A minibinder against a Bacillales short chain dehydrogenase

The target is a short chain dehydrogenase from Bacillales, possibly just one domain of it.

Target sequence: MDKTVVITGSNSGIGKAAAFRFAEEGYRVVMACRNLEKSKTVQQEIIKATNHPQIDLLALDISSFESIHRFHSYVNEAYPKIDILTIMQPF

Starting design, 85 residues: QNLQLDRIYKLMNLFNGKNPDVYIFVIRFTGDDGDYSLFDIFKEFRVRTFRKEDDDDDDDDDDEETERIEKMWAELLKDYYKSQQ

A model of the two together, with the target as the first chain:
């Protein structure tokens, strides 16, 4: 499968569950998270559990326009296409 | 309510402008009856992106892909709620 999903807030809760599910479906998963240290642990957990190494981790602070612009600039250069963008919006 | 809607819209618009075929899903928790209703999430938070169309009348393929992803989300949310019990 040659599809890529970006999932914000994917180091916990429903976002983490979604990252697992998309990895099981064969997607390249781009975890877009604010806390990279915590998220790296989750990234490795998903890779190990699914045997799917295409789990990327990038910094994104959705409260910051600067972070959003930098994130998008990097993604636009690094990935030929993004098929799904999932934005997690907690209360 | 979530006061970061302008941030979310900015992110959506950036991806939509550079990735015209991207499917964008916003998963937002409603405060009405609880946190994780499969029914409320599909009613409240689904964001369709417009794809660059071909001029064919057959749009069933787009509906089929969207429906498949929606089913996957429904199963994911169901499984997630079950694991929290």
């Amino acid at each position: 499968m040659d599809k890529t999903v970006v999932i914000t807030g994917s180091n916990s809760g429903i976002g983490k569950a979604a990252a697992f599910r998309f990895a099981e479906e064969g997607y390249r998963v781009v975890m877009a998270c604010r806390n990279l240290e915590k998220s790296k642990t989750v990234q490795q957990e998903i890779i190990k559990a699914t045997n799917h190494p295409q789990i990327d981790l990038l910094a994104l602070d959705i409260s910051s326009f600067e972070s959003i612009h930098r994130f998008h600039s990097y993604v636009n250069e690094a990935y030929p296409k993004i098929d799904i963008l999932t934005i997690m919006q907690p209360f | 309510q979530n006061l970061q809607l302008d941030r979310i819209y900015k992110l959506m618009n950036l991806f939509n402008g550079k990735n015209p075929d991207v499917y964008i899903f916003v998963i937002r928790f409603t405060g009405d009856d609880g946190d994780y209703s499969l029914f409320d999430i599909f009613k409240e938070f689904r964001v369709r992106t417009f794809r660059k169309e071909d001029d064919d009348d057959d749009d069933d393929d787009d509906d089929e892909e969207t429906e498949r992803i929606e089913k996957m989300w429904a199963e994911l949310l169901k499984d997630y709620y079950k694991s929290q019990q």

The binder's first strand pairs with the target's strand around Leu85 and Ile87. Its first helix lies along target residues Ile62 to Asn76, and its second covers target Ile14, Ala18 and Arg21. All structures and binding effects here are computed rather than measured. Each variant mutates the reference, the best design so far, and is compared with it.

1. Next to the reference, the variant with lysine in place of Ile8 and phenylalanine in place of Tyr36 is predicted to bind about equally well. Position 8 lets go of target Ile87 and Gln89, while Phe36 finds target Ile82. The pose also changes, obscuring either mutation's effect.

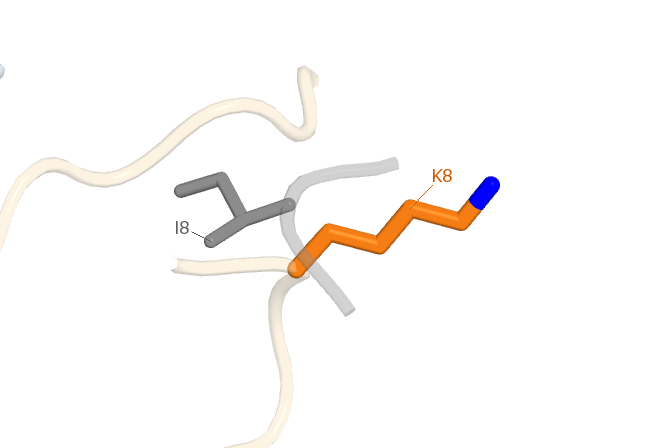
Lysine in place of Ile8, with the old binder overlaid on the new pose: the old side chain is gray and the new orange, and no target residue (blue in close-ups) is near enough to draw. Each close-up shows one of several predicted models, with close polar atoms joined by dashes; the text counts only contacts that most of the models share.

2. With glutamate in place of Phe29, tryptophan in place of Thr30 and leucine in place of Gly31, predicted affinity is roughly maintained. Glu29 keeps the ring's contacts with target Ile14 and Phe91, and the other positions remain peripheral. This end of the strand seems tolerant.

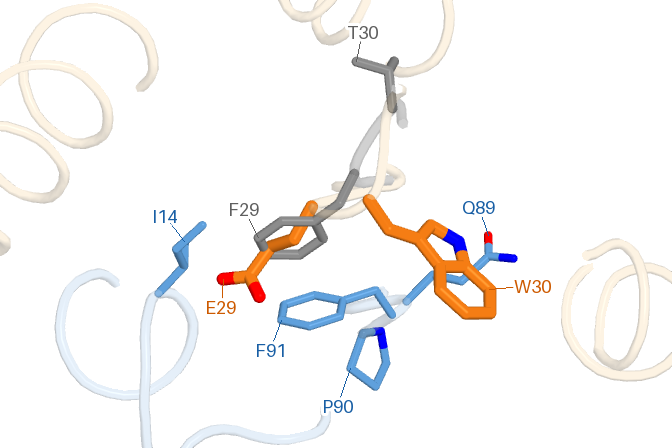
Glutamate at 29 and tryptophan at 30, with target Ile14, Gln89, Pro90 and Phe91.

3. Put simply, tyrosine in place of Asn19, isoleucine in place of Val22 and leucine in place of Met72 make the modelled binder stick far more tightly. Asn19 hydrogen-bonded to the backbone of target Ile82; Tyr19 bonds to that of target Val75 and Tyr79 and rests against Val75, Lys81 and Ile82. Ile22 adds target Leu85, while position 72 leaves target Arg21 and Phe22. Fuller coverage of a hydrophobic patch plausibly helps, though no mutation is isolated. This becomes the reference.

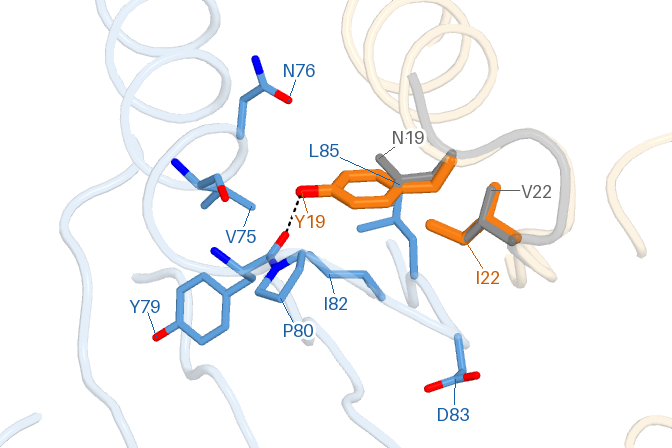
Tyrosine at 19 and isoleucine at 22, with target Val75, Tyr79, Ile82 and Leu85.

4. After alanine goes in place of Met12 and histidine in place of Tyr23, predicted affinity is lower. His23 preserves the backbone bonds to target Asp83 and Leu85, but alanine only grazes target Ile87, which methionine covered. Lost nonpolar contact is the likelier cause.

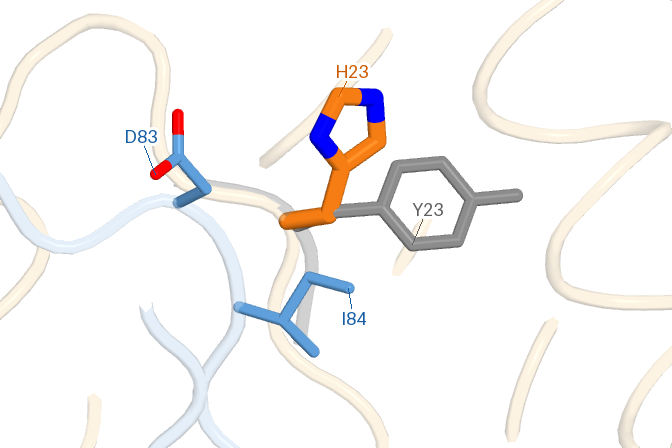
Histidine in place of Tyr23, with target Asp83 and Ile84.

5. For phenylalanine in place of Tyr19, serine in place of Ile22 and alanine in place of Ile24, the prediction is that binding deteriorates sharply. Phe19 keeps its packing but, lacking a hydroxyl, loses the hydrogen bonds. Ser22 abandons target Ile82, Ile84 and Leu85 for Asp83, and Ala24 scarcely reaches target Leu85. Both polar and hydrophobic losses may count.

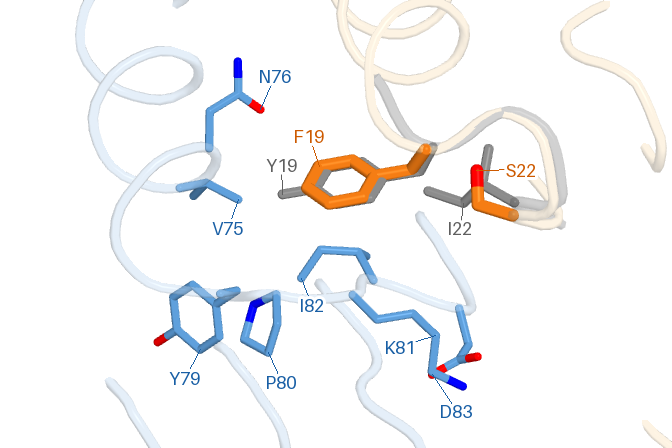
Phenylalanine at 19 and serine at 22, with target Val75, Tyr79, Ile82 and Asp83.

6. The computed verdict on glutamate in place of Lys10, tyrosine in place of Phe15 and tryptophan in place of Phe50 is much weaker binding. Glu10 hydrogen-bonds to target His69, but Tyr15 loses target His72 and Ile82, and Trp50 loses target Ile14. A hydroxyl may fit poorly in the largely nonpolar site around position 15.

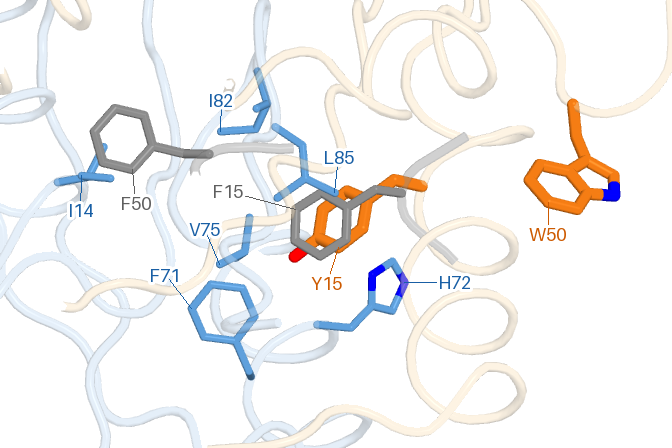
Tyrosine at 15 and tryptophan at 50, with target Ile14, Phe71, His72, Val75, Ile82 and Leu85.

7. Beside the reference, the variant with lysine in place of Arg7, glutamate in place of Lys10 and isoleucine in place of Leu76 is expected to bind about as well. Lys7 gives up target Ile68 and a hydrogen bond to the target Ser63 backbone. Glu10 again bonds to target His69, and position 76 has no lasting contact either way. Glu10 alone therefore seems unlikely to explain the previous drop.

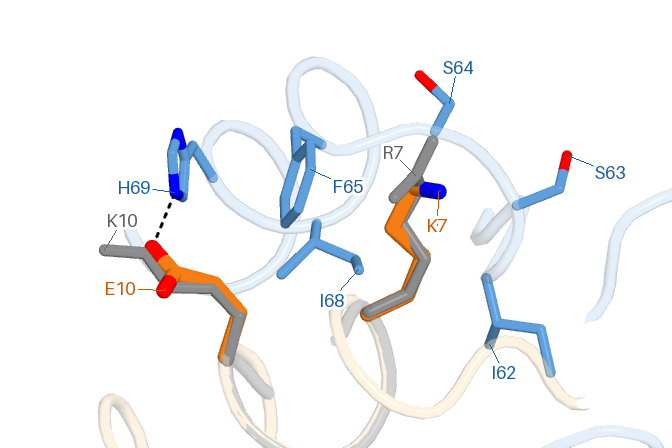
Lysine at 7 and glutamate at 10, with target Ser63, Phe65, Ile68 and His69.

8. With histidine in place of Arg7, glutamate in place of Arg28 and glutamine in place of Tyr80, predicted affinity worsens. His7 retains arginine's contacts, but Glu28 loses target Gln89. Position 80 trades a hydrogen bond to target Lys3 and packing on Ile84 for target Ile14 and Ala17, so the cost may lie at 28 or 80.

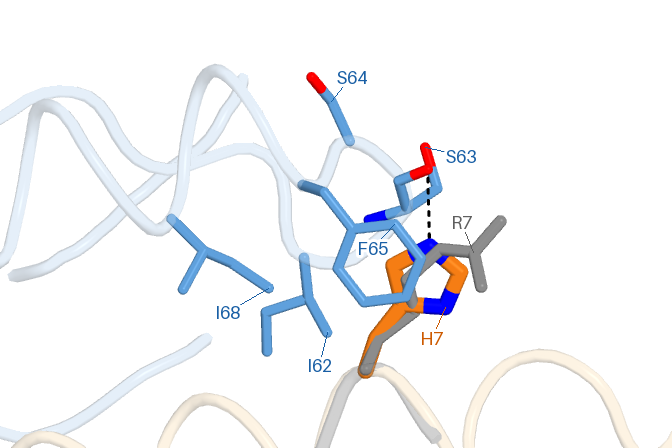
Histidine in place of Arg7, with target Ile62, Ser63, Phe65 and Ile68.

9. In short, methionine in place of Val26, isoleucine in place of Leu77 and leucine in place of Tyr80 loosen the modelled grip. Met26 moves from target Ile87 to Gln89. Ile77 leaves target Arg21, Phe22 and Glu25, and Leu80 makes no lasting contact, suggesting that the second helix sits less well.

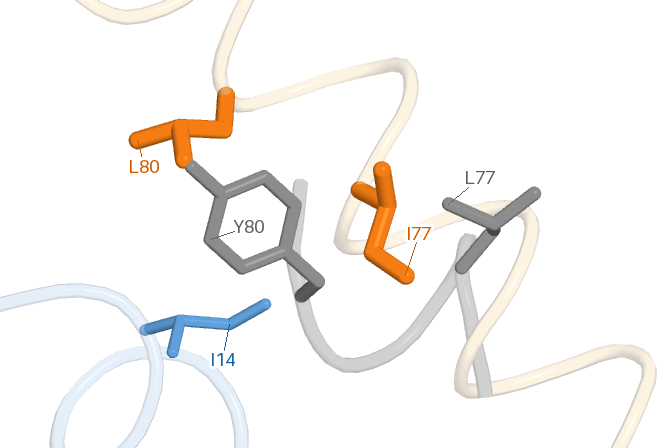
Leucine at 80 and isoleucine at 77, with the old binder overlaid on the new pose, near target Ile14.

10. After substituting alanine in place of Phe25, threonine in place of Ile69 and serine in place of Leu77, computed affinity is far lower. Ala25 keeps the strand pairing but no longer covers target Ile84 and Thr86. Thr69 loses target Ile14, and Ser77 loses all its partners. Backbone pairing apparently cannot make up for so much missing hydrophobic bulk.

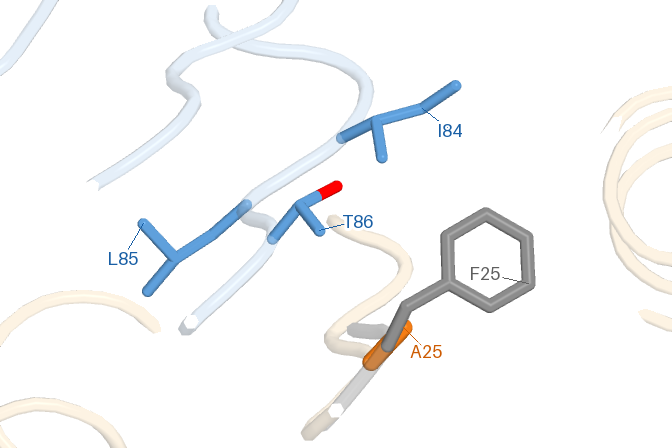
Alanine in place of Phe25, with target Ile84, Leu85 and Thr86.

11. For histidine in place of Tyr23, isoleucine in place of Val26 and isoleucine in place of Leu76, the prediction is that binding improves. The mutated positions keep the same partners, so their contacts do not explain the gain. The larger Ile26 may fit target Ile87 more snugly, and binder Tyr81 now meets target Tyr27. These mutations are carried forward.

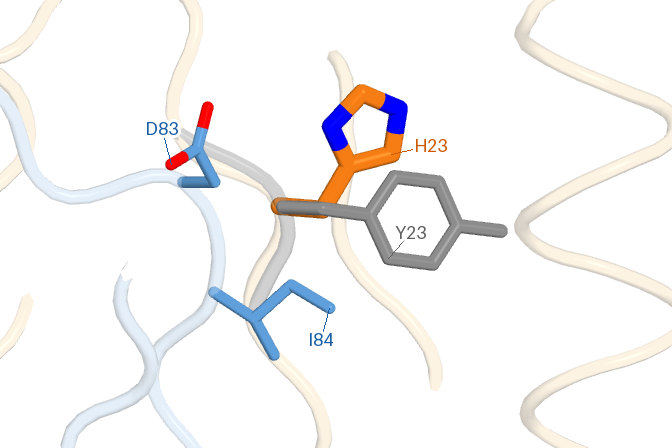
Histidine in place of Tyr23, beside target Asp83 and Ile84.

12. The computed verdict on methionine in place of Gln4 and lysine in place of Phe39 is weaker binding. Position 4 shifts from target Pro90 to Ile62 and Ser63, while 39 stays off the interface. Binder Phe50 and Ile69 both lose target Ile14, hinting at an indirect disturbance.

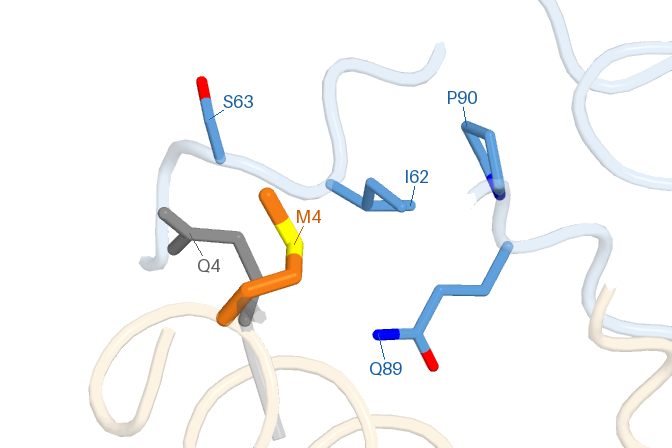
Methionine in place of Gln4, with target Ile62, Ser63, Gln89 and Pro90.

13. Against the reference, the variant with glutamate in place of Asp59, isoleucine in place of Leu77 and leucine in place of Gln84 is predicted to bind worse. Positions 59 and 84 have little or no target contact. Ile77 again leaves target Arg21, Phe22 and Glu25, this time for Ile14. Branching next to the backbone may suit this helical position poorly.

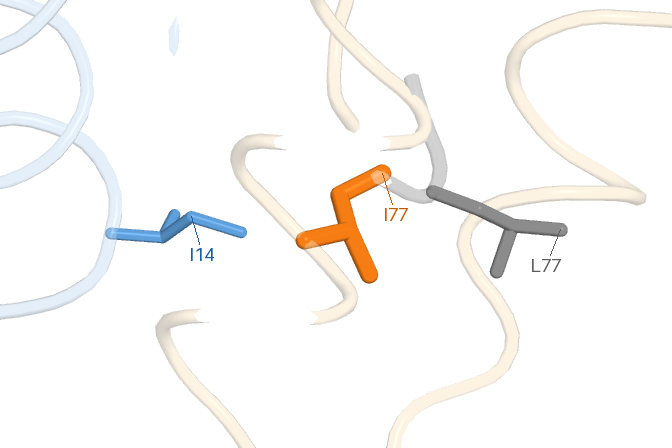
Isoleucine in place of Leu77, with the old binder overlaid on the new pose, near target Ile14.

14. With glutamate in place of Lys10, isoleucine in place of Phe45 and isoleucine in place of Thr49, modelled affinity worsens. Glu10 makes its familiar bond to target His69. The other mutations lie off the interface in the second strand, yet binder Phe50 and Ile69 lose target Ile14, and Met12 loses target Ile87. Altered internal packing could be responsible.

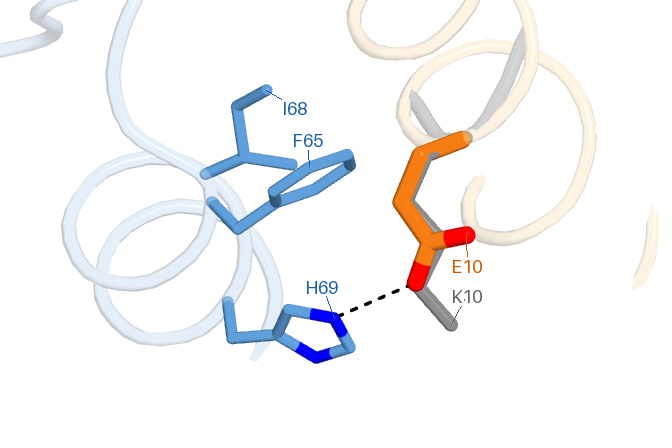
Glutamate in place of Lys10, with target Phe65, Ile68 and His69.

15. Put simply, lysine in place of Arg7 and proline in place of Phe29 are predicted to tighten binding. Lys7 forgoes the bond to the target Ser63 backbone but adds target Ile62; Pro29 keeps target Phe91 and releases Ile14. Binder Leu3 gains a backbone hydrogen bond to target Gln89. Proline might stiffen the strand's end, but neither mutation is tested alone. This becomes the reference.

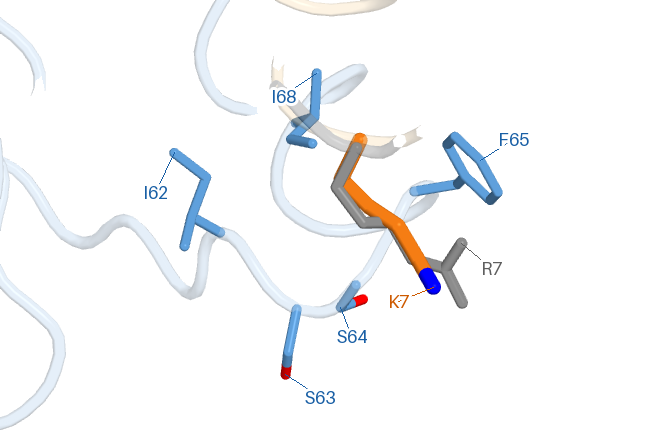
Lysine in place of Arg7, with target Ile62, Ser63, Phe65 and Ile68.

16. After methionine goes in place of Gln4, aspartate in place of Lys71 and isoleucine in place of Leu77, expected affinity is lower. Met4 touches more of the target, and 71 remains out of contact. Ile77 holds target Arg21, Phe22 and Glu25 but loses Tyr27, and binder Leu3 loses its bond to target Gln89. These losses may outweigh methionine's reach.

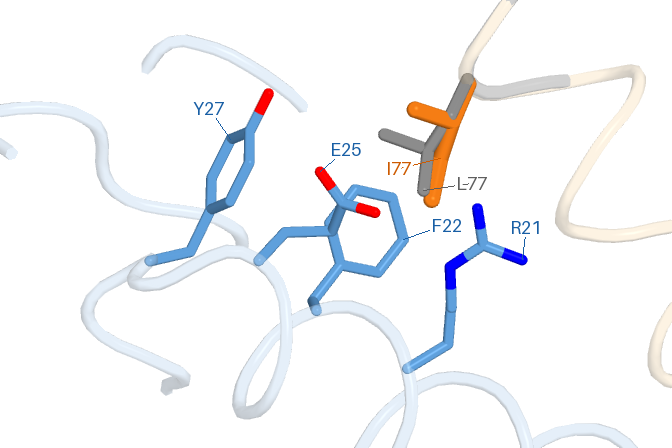
Isoleucine in place of Leu77, with target Arg21, Phe22, Glu25 and Tyr27.

The best design is variant 15, which also carries the mutations of variants 3 and 11. It is predicted to bind far better than the start, with a confidently modelled interface.

Final design: QNLQLDKIYKLMNLFNGKYPDIHIFIIRPTGDDGDYSLFDIFKEFRVRTFRKEDDDDDDDDDDEETERIEKLWAEILKDYYKSQQ

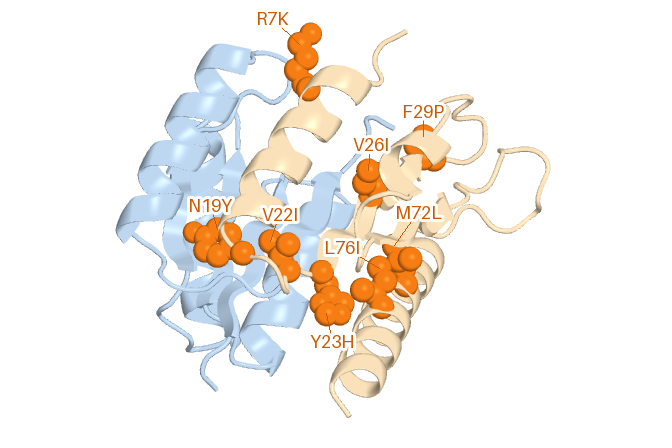
The final complex, with the target pale blue, the binder pale orange and side chains changed from the start as orange spheres.

The predictions favor a binder strand, residues 23 to 27, paired with the target backbone from Asp83 to Gln89 and clad in large hydrophobic side chains: Ile24, Phe25 and Ile26. They favor binder Met12 over target Ile87, and binder Phe15 and Ile22 on the patch around target Ile82 and Leu85, with binder Tyr19 offering both a ring and a hydrogen bond donor. Binder Lys7 lies along target Ile62 and Phe65. In the second helix, binder Trp73, never varied, spans target Ile14 to Phe22, while the predictions favor leucine at 77 against target Arg21 and Phe22, and tyrosine at 80 against target Lys3 and Ile84.

Binder positions 23, 29 and 76 appear tolerant. Although mutations always come in groups, the predictions argue against small or polar residues at the hydrophobic positions, tyrosine at 15, isoleucine at 77, methionine at 4, and replacing Phe39 or Phe45, which may support the binder's fold.